Target, a CAP domain-containing protein from Xanthocytophaga: MFVANKMCIYSYLISGFVLTSFFMVGCQKEEKDVEDMRSMLTLVNTIRTAGCQCGSDWIPPAQELTWNDTLSIAADNHATDMSKREYFDHISPEGTSPIQRAQQVGYSGLYIGENIARGYSSMQRVIDDWKASESHCKTMMDTLYTEMGAGRSETYWVQEFGSR

Starting design, a 71-residue minibinder: MRRIVFTENVGKYIVKIEEITVDDKNGEPDTSYRVYILAKDGRLVWIFFFKGTLEEVKEYTYKVVDRLLSQ

Structure prediction before any mutation:
């Protein structure tokens, strides 16, 4: 006999229904996933407002980015695709680039940066390693971007940066 | 299909522009660009993606390089 997941924020119900598991798991899962990805914006903006040593180049403080839901959809789609089909590349097996994928979901900008990472279970660790990598650091610091989105699937992480 | 369509030395950097073409849902070619900015020793300094004409992507690339050289 299975009982409700103890991680549910609702009081536990006496199980006579399989339904108790759907309520508890569903609510908790959705809320957690949304909060995790918006935390990425906060971490990136902390780096941008402080300035960053990207390899041998000091990059001075840059304007904060805003969150873009369309870029986040594109980032999540790519993270999911890389995870499900087990590849790690900016270019999909079909040959699509980050800007083509963003436009396919409705993004109107023409200039995109993308950071990808694989093998991380911690947002802070992936941010620290992107910060320590010259090209990823410069992508996060690029002053031509005004907005970003982010996505995760399993240990795969994607940031999409753009401007309109 | 992917191919390098432009390479230029700009100061201490090497710029390479790769054309990326894939068919859209209607079977029509859809072209975008991947831009590499490399150090002379081949180290990747910067990478970004652009949709537009080759001349437009060159213009944006020079903006990025100009910022790097002003450091």
């Amino acid at each position: 006999m299975f009982v409700a997941n103890k991680m549910c924020i609702y009081s536990y119900l006496i199980s006579g229904f399989v339904l108790t598991s759907f309520f508890m798991v569903g609510c908790q899962k959705e809320e957690k996933d949304v909060e995790d990805m918006r935390s990425m914006l906060t971490l990136v903006n902390t780096i941008r407002t402080a300035g960053c040593q990207c390899g041998s180049d000091w990059i001075p403080p840059a304007q904060e980015l805003t969150w873009n839901d369309t870029l986040s959809i594109a980032a999540d789609n790519h993270a999911t695709d890389m995870s499900k089909r087990e590849y790690f590349d900016h270019i999909s097996p079909e040959g699509t680039s980050p800007i083509q994928r963003a436009q396919q979901v409705g993004y109107s900008g023409l200039y995109i940066g993308e950071n990808i990472a694989r093998g991380y279970s911690s947002m802070q660790r992936v941010i620290d390693d992107w910060k320590a990598s010259e090209s990823h650091c410069k992508t996060m610091m690029d002053t031509l971007y005004t907005e970003m989105g982010a996505g995760r699937s399993e240990t795969y992480w994607v940031q999409e940066f753009g401007s309109r | 299909m992917r191919r390098i369509v432009f390479t230029e030395n700009v100061g201490k950097y090497i710029v390479k522009i790769e054309e990326i073409t894939v068919d859209d849902k209607n079977g029509e070619p859809d072209t975008s660009y991947r831009v590499y900015i490399l150090a002379k020793d081949g180290r990747l300094v910067w990478i970004f993606f652009f949709k537009g004409t080759l001349e437009e992507v060159k213009e944006y690339t020079y903006k990025v390089v100009d910022r790097l050289l002003s450091q």

The site combines a target strand bearing Tyr111 and Ile112, helical stretches around Ile99 and Lys138, and loops that include Ile91 and Asp142. The binder meets it with a four-stranded sheet and a helix. All structures and effects below come from a computational model and, though plausible, have not been checked by experiment.

What happens when the starting design receives L44M and I47R?

Prediction: The mutant scores far below the start, and the model cannot place it reliably. Originally, the binder's loop residue Leu44 rests on target Ser135, while Ile47, in the fourth strand, grazes target His90 and Thr139. A long, charged arginine may fit poorly there, but the two effects cannot be separated.

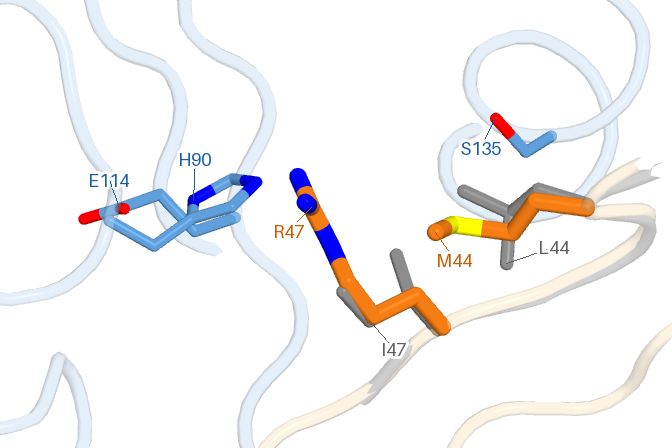
L44M and I47R overlaid on the earlier pose, with old side chains gray, new ones orange, and target His90, Glu114 and Ser135 blue. These views use one predicted model apiece and draw its polar contacts as dashes; a bond that most other predictions lack is treated as absent in the text.

How does the combination of R2V and R67Q fare?

Prediction: The calculation strongly disfavors it and finds no dependable binding mode. In the starting binder, Arg2 of the first strand lies against target Ile91. Arg67, on the helix, forms a salt bridge with target Asp142 and leans on Leu144. Neutral glutamine cannot supply that charge pairing, which may contribute.

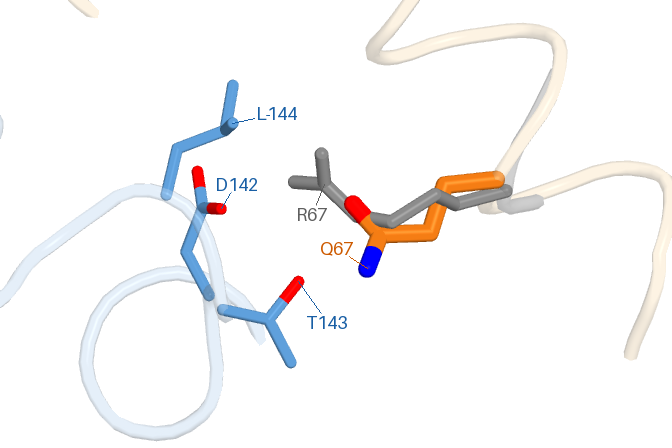
R67Q overlaid on the earlier pose, beside target Asp142, Thr143 and Leu144.

What does Y13T do in the binder's second strand?

Prediction: It scores about level with the start and is not kept. Binder Tyr13 only brushes target Asp57, and threonine makes no lasting contact, so the ring seems dispensable. Elsewhere, binder Tyr60 settles against target Tyr111, while binder Asp30 stops packing against target Gln100.

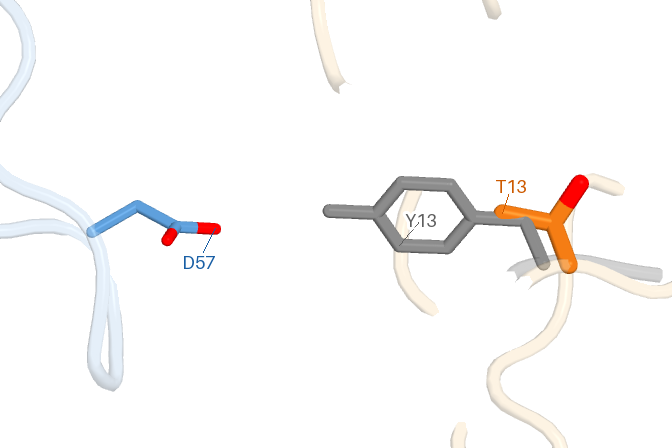
Y13T near target Asp57.

What follows from pairing R2M with R67S?

Prediction: These mutations are predicted to destabilize the complex severely, leaving its arrangement uncertain. Methionine could plausibly imitate the hydrocarbon stem of binder Arg2 against target Ile91, but serine has neither the reach nor the charge that binder Arg67 offers target Asp142. Neither mutation is tested alone here.

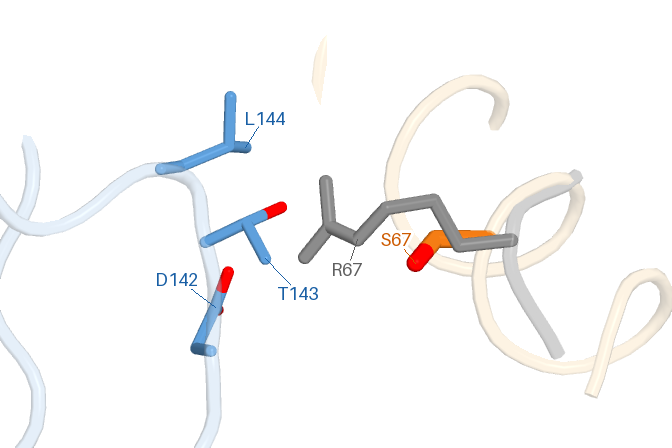
R67S overlaid on the earlier pose, with target Asp142, Thr143 and Leu144.

How do R2L and L44H compare with the start?

Prediction: The mutant scores below it. Binder Leu2 only skims target Ile91, where arginine packed, and binder His44 trades leucine's fit against target Ser135 for glancing contact with Ser135 and Glu134. Either loosening could be responsible. The binder still docks without Arg2, which casts suspicion on position 67 in the earlier pairs.

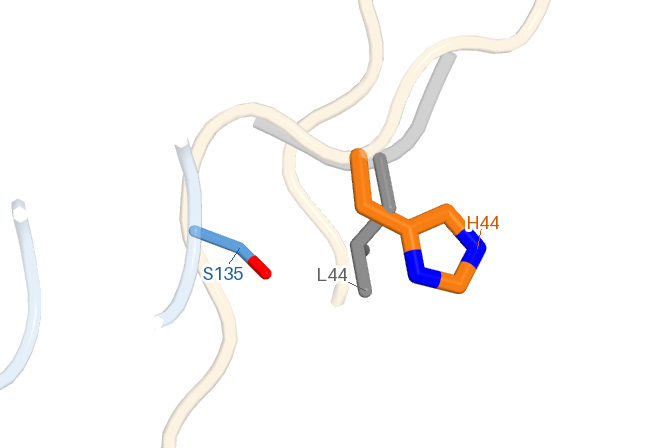
L44H beside target Ser135.

What is the effect of Y13P with L44Q?

Prediction: The pair is disfavored by the calculation. Binder Pro13 loses the faint contact with target Asp57, and binder Gln44 hardly reaches target Ser135. Binder Leu68 also leaves target Lys138, although binder Tyr60 gains contact with target Tyr111. Proline, lacking a backbone NH, may disturb the strand, or glutamine may replace leucine poorly.

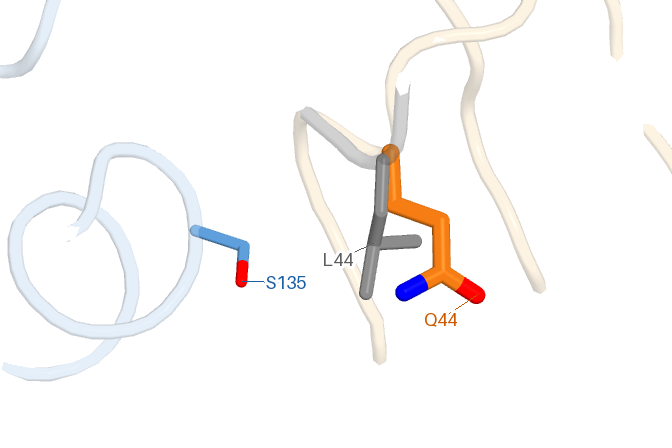
L44Q next to target Ser135.

What does K51E do in the loop after the binder's fourth strand?

Prediction: This mutant scores far below the start. Binder Lys51 packs against target Ile99 and Gln103, hydrogen-bonds to Gln103, and makes a backbone hydrogen bond with Leu110. Glutamate keeps the backbone bond and rests on Gln103 and Leu110, but loses Ile99 and the bond to Gln103. Binder Tyr60 again meets target Tyr111. The shorter, negatively charged side chain apparently suits this spot badly.

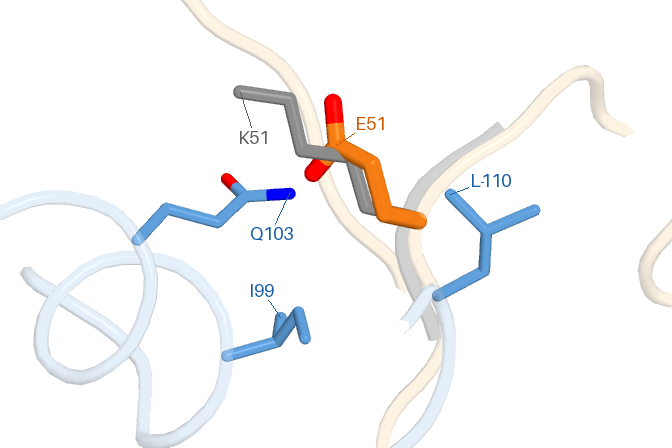
K51E among target Ile99, Gln103 and Leu110.

How does the complex respond to R67H alone?

Prediction: The calculation strongly disfavors it, and no convincing pose remains. Histidine is shorter than arginine and mostly neutral, so it probably cannot sustain the salt bridge to target Asp142 or the contact with Leu144. This isolates binder position 67 and suggests that losing its arginine could account for the earlier pairs that replaced it.

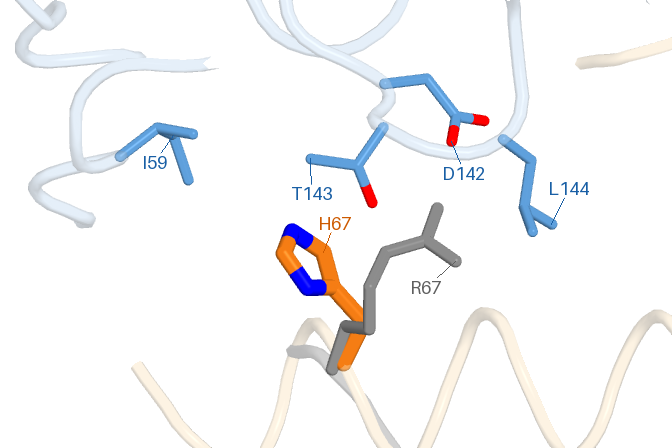
R67H overlaid on the earlier pose, near target Ile59, Asp142, Thr143 and Leu144.

What about F49L in the binder's fourth strand?

Prediction: It is predicted to destabilize the complex greatly, and the binder's placement becomes unreliable. Binder Phe49 nestles against target His90, Pro98 and Ile99 while its backbone hydrogen-bonds to that of Ile112. Leucine is also hydrophobic, but probably cannot fill the space that the broad, flat ring occupies.

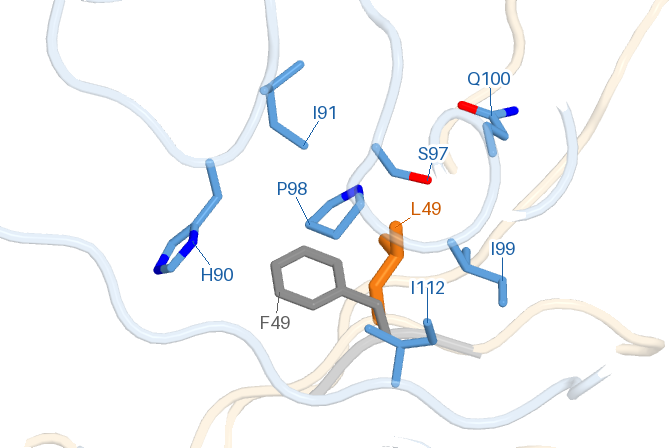
F49L overlaid on the earlier pose, among target residues including His90, Pro98, Ile99 and Ile112.

What comes of V10I and Y36M, in the binder's first and third strands?

Prediction: The mutant scores above the start and becomes the best design so far. Neither position touches the target consistently, before or after, and binder Arg34 even loses its packing on target Ile91. The contacts do not explain the gain. An effect within the binder's fold is possible, but neither mutation can be credited separately.

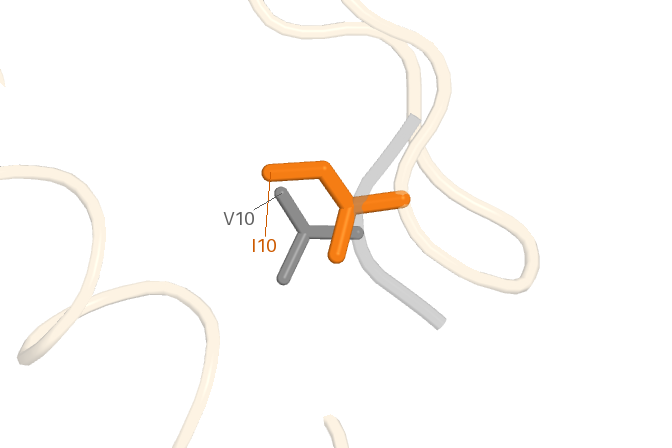
V10I, with no target residue close enough to be drawn.

On this new background, how do F49L and K51F perform?

Prediction: They are heavily disfavored against the best design so far, and the model settles on no trustworthy pose. The binder gives up the Phe49 ring against target His90, Pro98 and Ile99, along with the Lys51 amine that can hydrogen-bond to target Gln103. F49L was already damaging alone, so all this shows about Phe51 is that it offers no rescue.

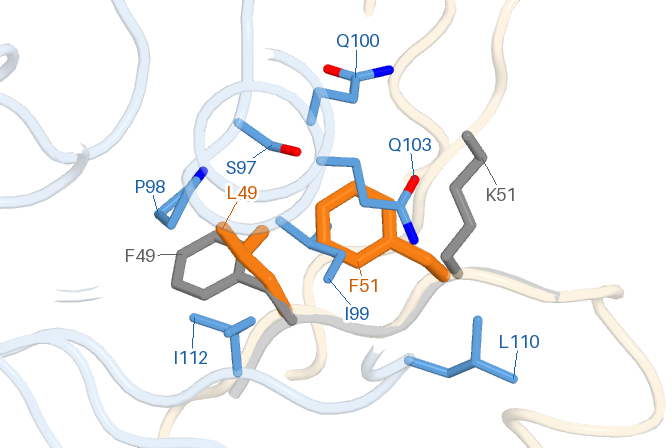
F49L and K51F overlaid on the earlier pose, near target residues including Pro98, Ile99, Gln103 and Leu110.

What does W46N do in the binder's fourth strand?

Prediction: It is predicted to stabilize the complex and joins V10I and Y36M in the best design so far. Binder Trp46 packs against target Lys138 and Asp142, whereas asparagine only grazes Ser135, Thr139 and Asp142. Less contact can evidently be preferable: a small polar side chain may suit these polar surroundings better than a bulky indole.

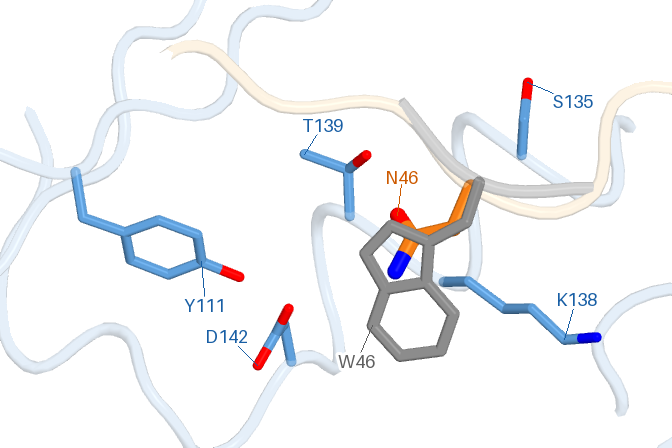
W46N among target Tyr111, Ser135, Lys138, Thr139 and Asp142.

With Asn46 in place, what is the effect of F49L?

Prediction: The mutant scores far below the best design so far, with no reliable docking. Binder Phe49 still sits against target His90, Pro98 and Ile99 in the parent, and the accumulated mutations do not appear to make its ring replaceable by leucine.

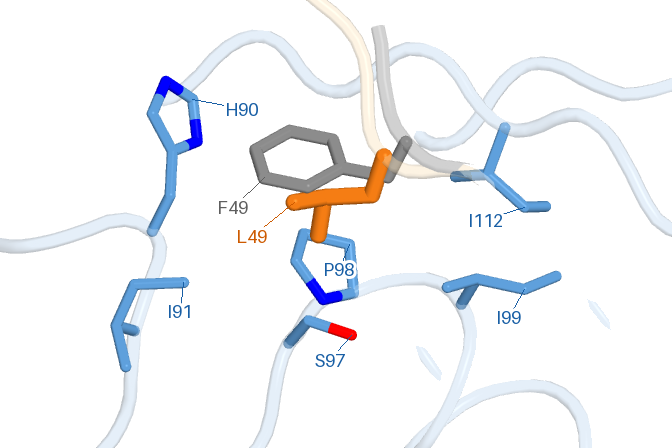
F49L overlaid on the earlier pose, beside target residues including His90, Pro98, Ile99 and Ile112.

How does L44F fare in the binder's loop?

Prediction: The calculation disfavors it. Phenylalanine merely brushes target Glu134 and Ser135, where leucine packed on Ser135, and renewed contact between binder Lys51 and target Ile99 does not compensate. Histidine and glutamine also made only glancing contact, which suggests that leucine's shape matters beyond its hydrophobicity.

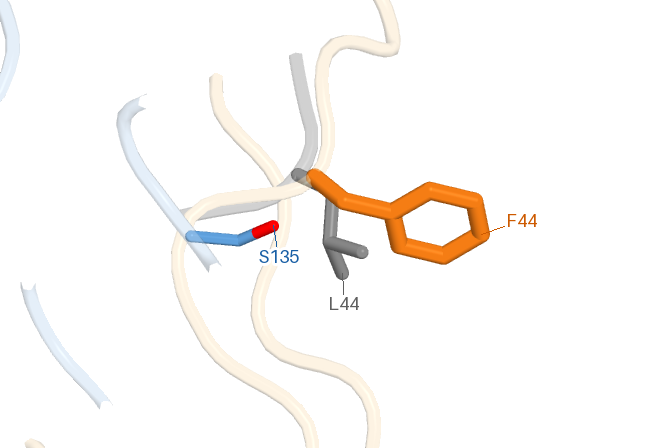
L44F beside target Ser135.

What happens with N46F and R67I together?

Prediction: A large destabilization is predicted, and the pose becomes uncertain. Binder position 46 regains an aromatic ring where asparagine lightly touched target Ser135, Thr139 and Asp142. Isoleucine at binder position 67 cannot form the salt bridge to Asp142. Given R67H, that loss may suffice, leaving the effect of Phe46 unknown.

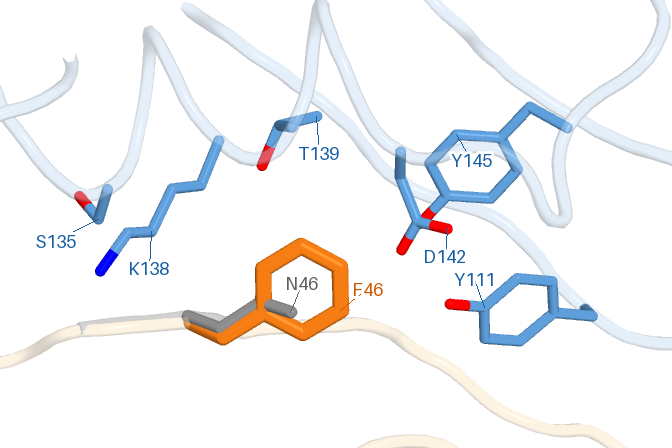
N46F overlaid on the earlier pose, near target residues including Ser135, Lys138, Thr139 and Asp142.

How do the neighboring mutations F49Y and F50L compare with the best design so far?

Prediction: They score about the same and are not carried forward. Binder Tyr49 preserves the packing on target His90, Pro98 and Ile99 and the backbone bond to Ile112, while binder Leu50 still meets target Tyr111. Binder Ile20, Arg34 and Lys51 pick up target Ser97, Ile91 and Ile99 respectively, without net benefit. An aromatic ring thus seems important at 49 but optional at 50.

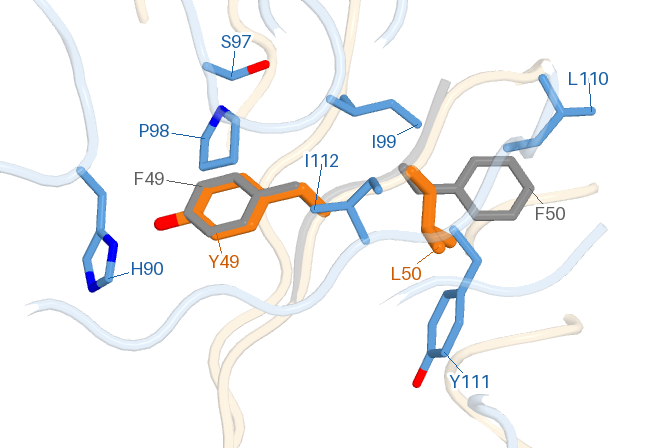
F49Y and F50L with target residues including His90, Pro98, Ile99 and Tyr111.

What does F48A do in the same strand?

Prediction: The calculation is essentially indifferent, and Phe48 stays. Alanine gives up the ring's packing on target Tyr111 and just skims Ile112 and Tyr145, so that packing seems to contribute little. Binder Lys51 gains target Ile99 but loses its hydrogen bond to Gln103, suggesting that this bond alone does not explain the cost of K51E.

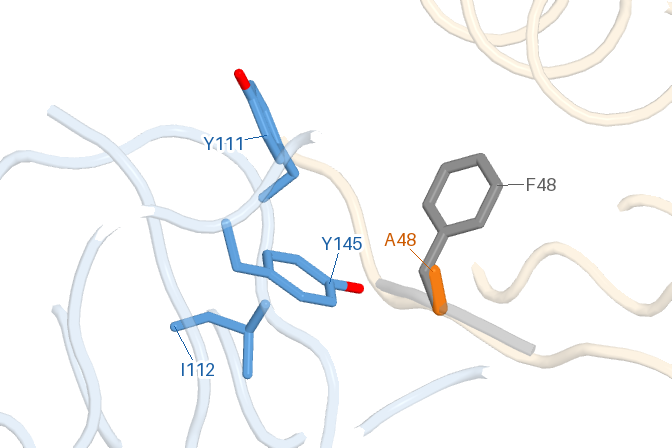
F48A near target Tyr111, Ile112 and Tyr145.

What is the effect of Y60L on the binder's helix?

Prediction: The mutant is favored by the calculation and becomes the best design so far. Binder Tyr60 packs on target Tyr111 and Leu144, while leucine keeps only Tyr111, and binder Phe50 now reaches target Leu110. The smaller hydrophobic side chain may let its neighbors settle more closely onto the target.

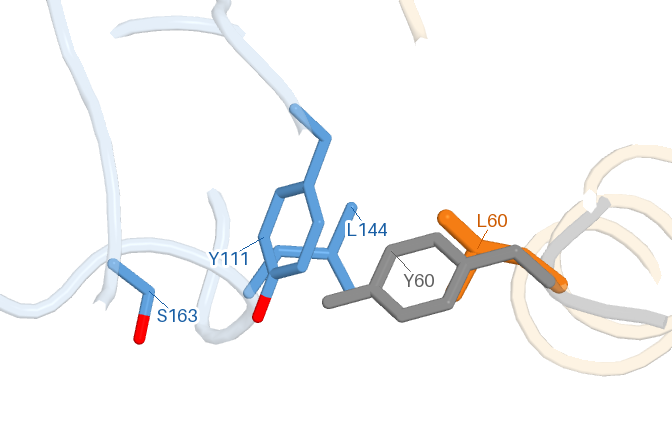
Y60L near target Tyr111, Leu144 and Ser163.

The best design overall carries V10I, Y36M, W46N and Y60L, scores far above the start, and has a confidently predicted interface: MRRIVFTENIGKYIVKIEEITVDDKNGEPDTSYRVMILAKDGRLVNIFFFKGTLEEVKELTYKVVDRLLSQ

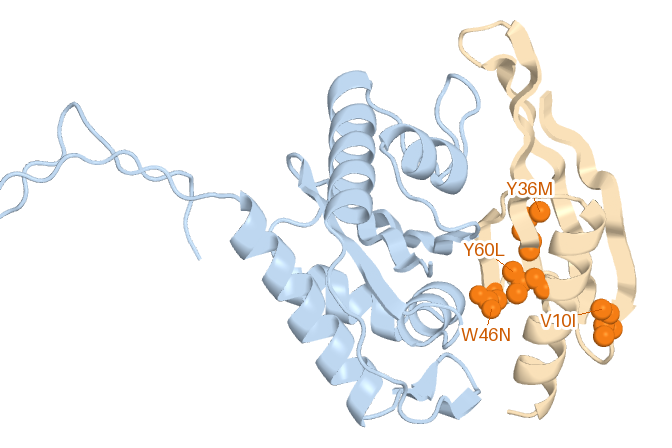
The final complex, with the target pale blue, the binder pale orange, and side chains that differ from the start shown as orange spheres.

For this target, the predictions favor a binder that makes backbone hydrogen bonds from positions 49 and 51 to target Ile112 and Leu110. Binder position 49 needs an aromatic ring against target His90, Pro98 and Ile99, either phenylalanine or apparently tyrosine. Position 67 calls for arginine to pair with target Asp142, position 51 prefers lysine near target Gln103, and position 44 prefers leucine on target Ser135. The salt bridge from binder Arg43 to target Glu134 and the hydrogen bonds from binder Asp30 and Ser32 to target Gln100 also feature in the final model, though no mutant tests them.

Smaller side chains are favored at two binder positions: polar asparagine at 46 and hydrophobic leucine at 60, against target Tyr111. Positions 13, 48 and 50 seem able to do without their rings. The predictions advise against leucine at 49, glutamate at 51, phenylalanine at 44, and giving up the arginine at 67.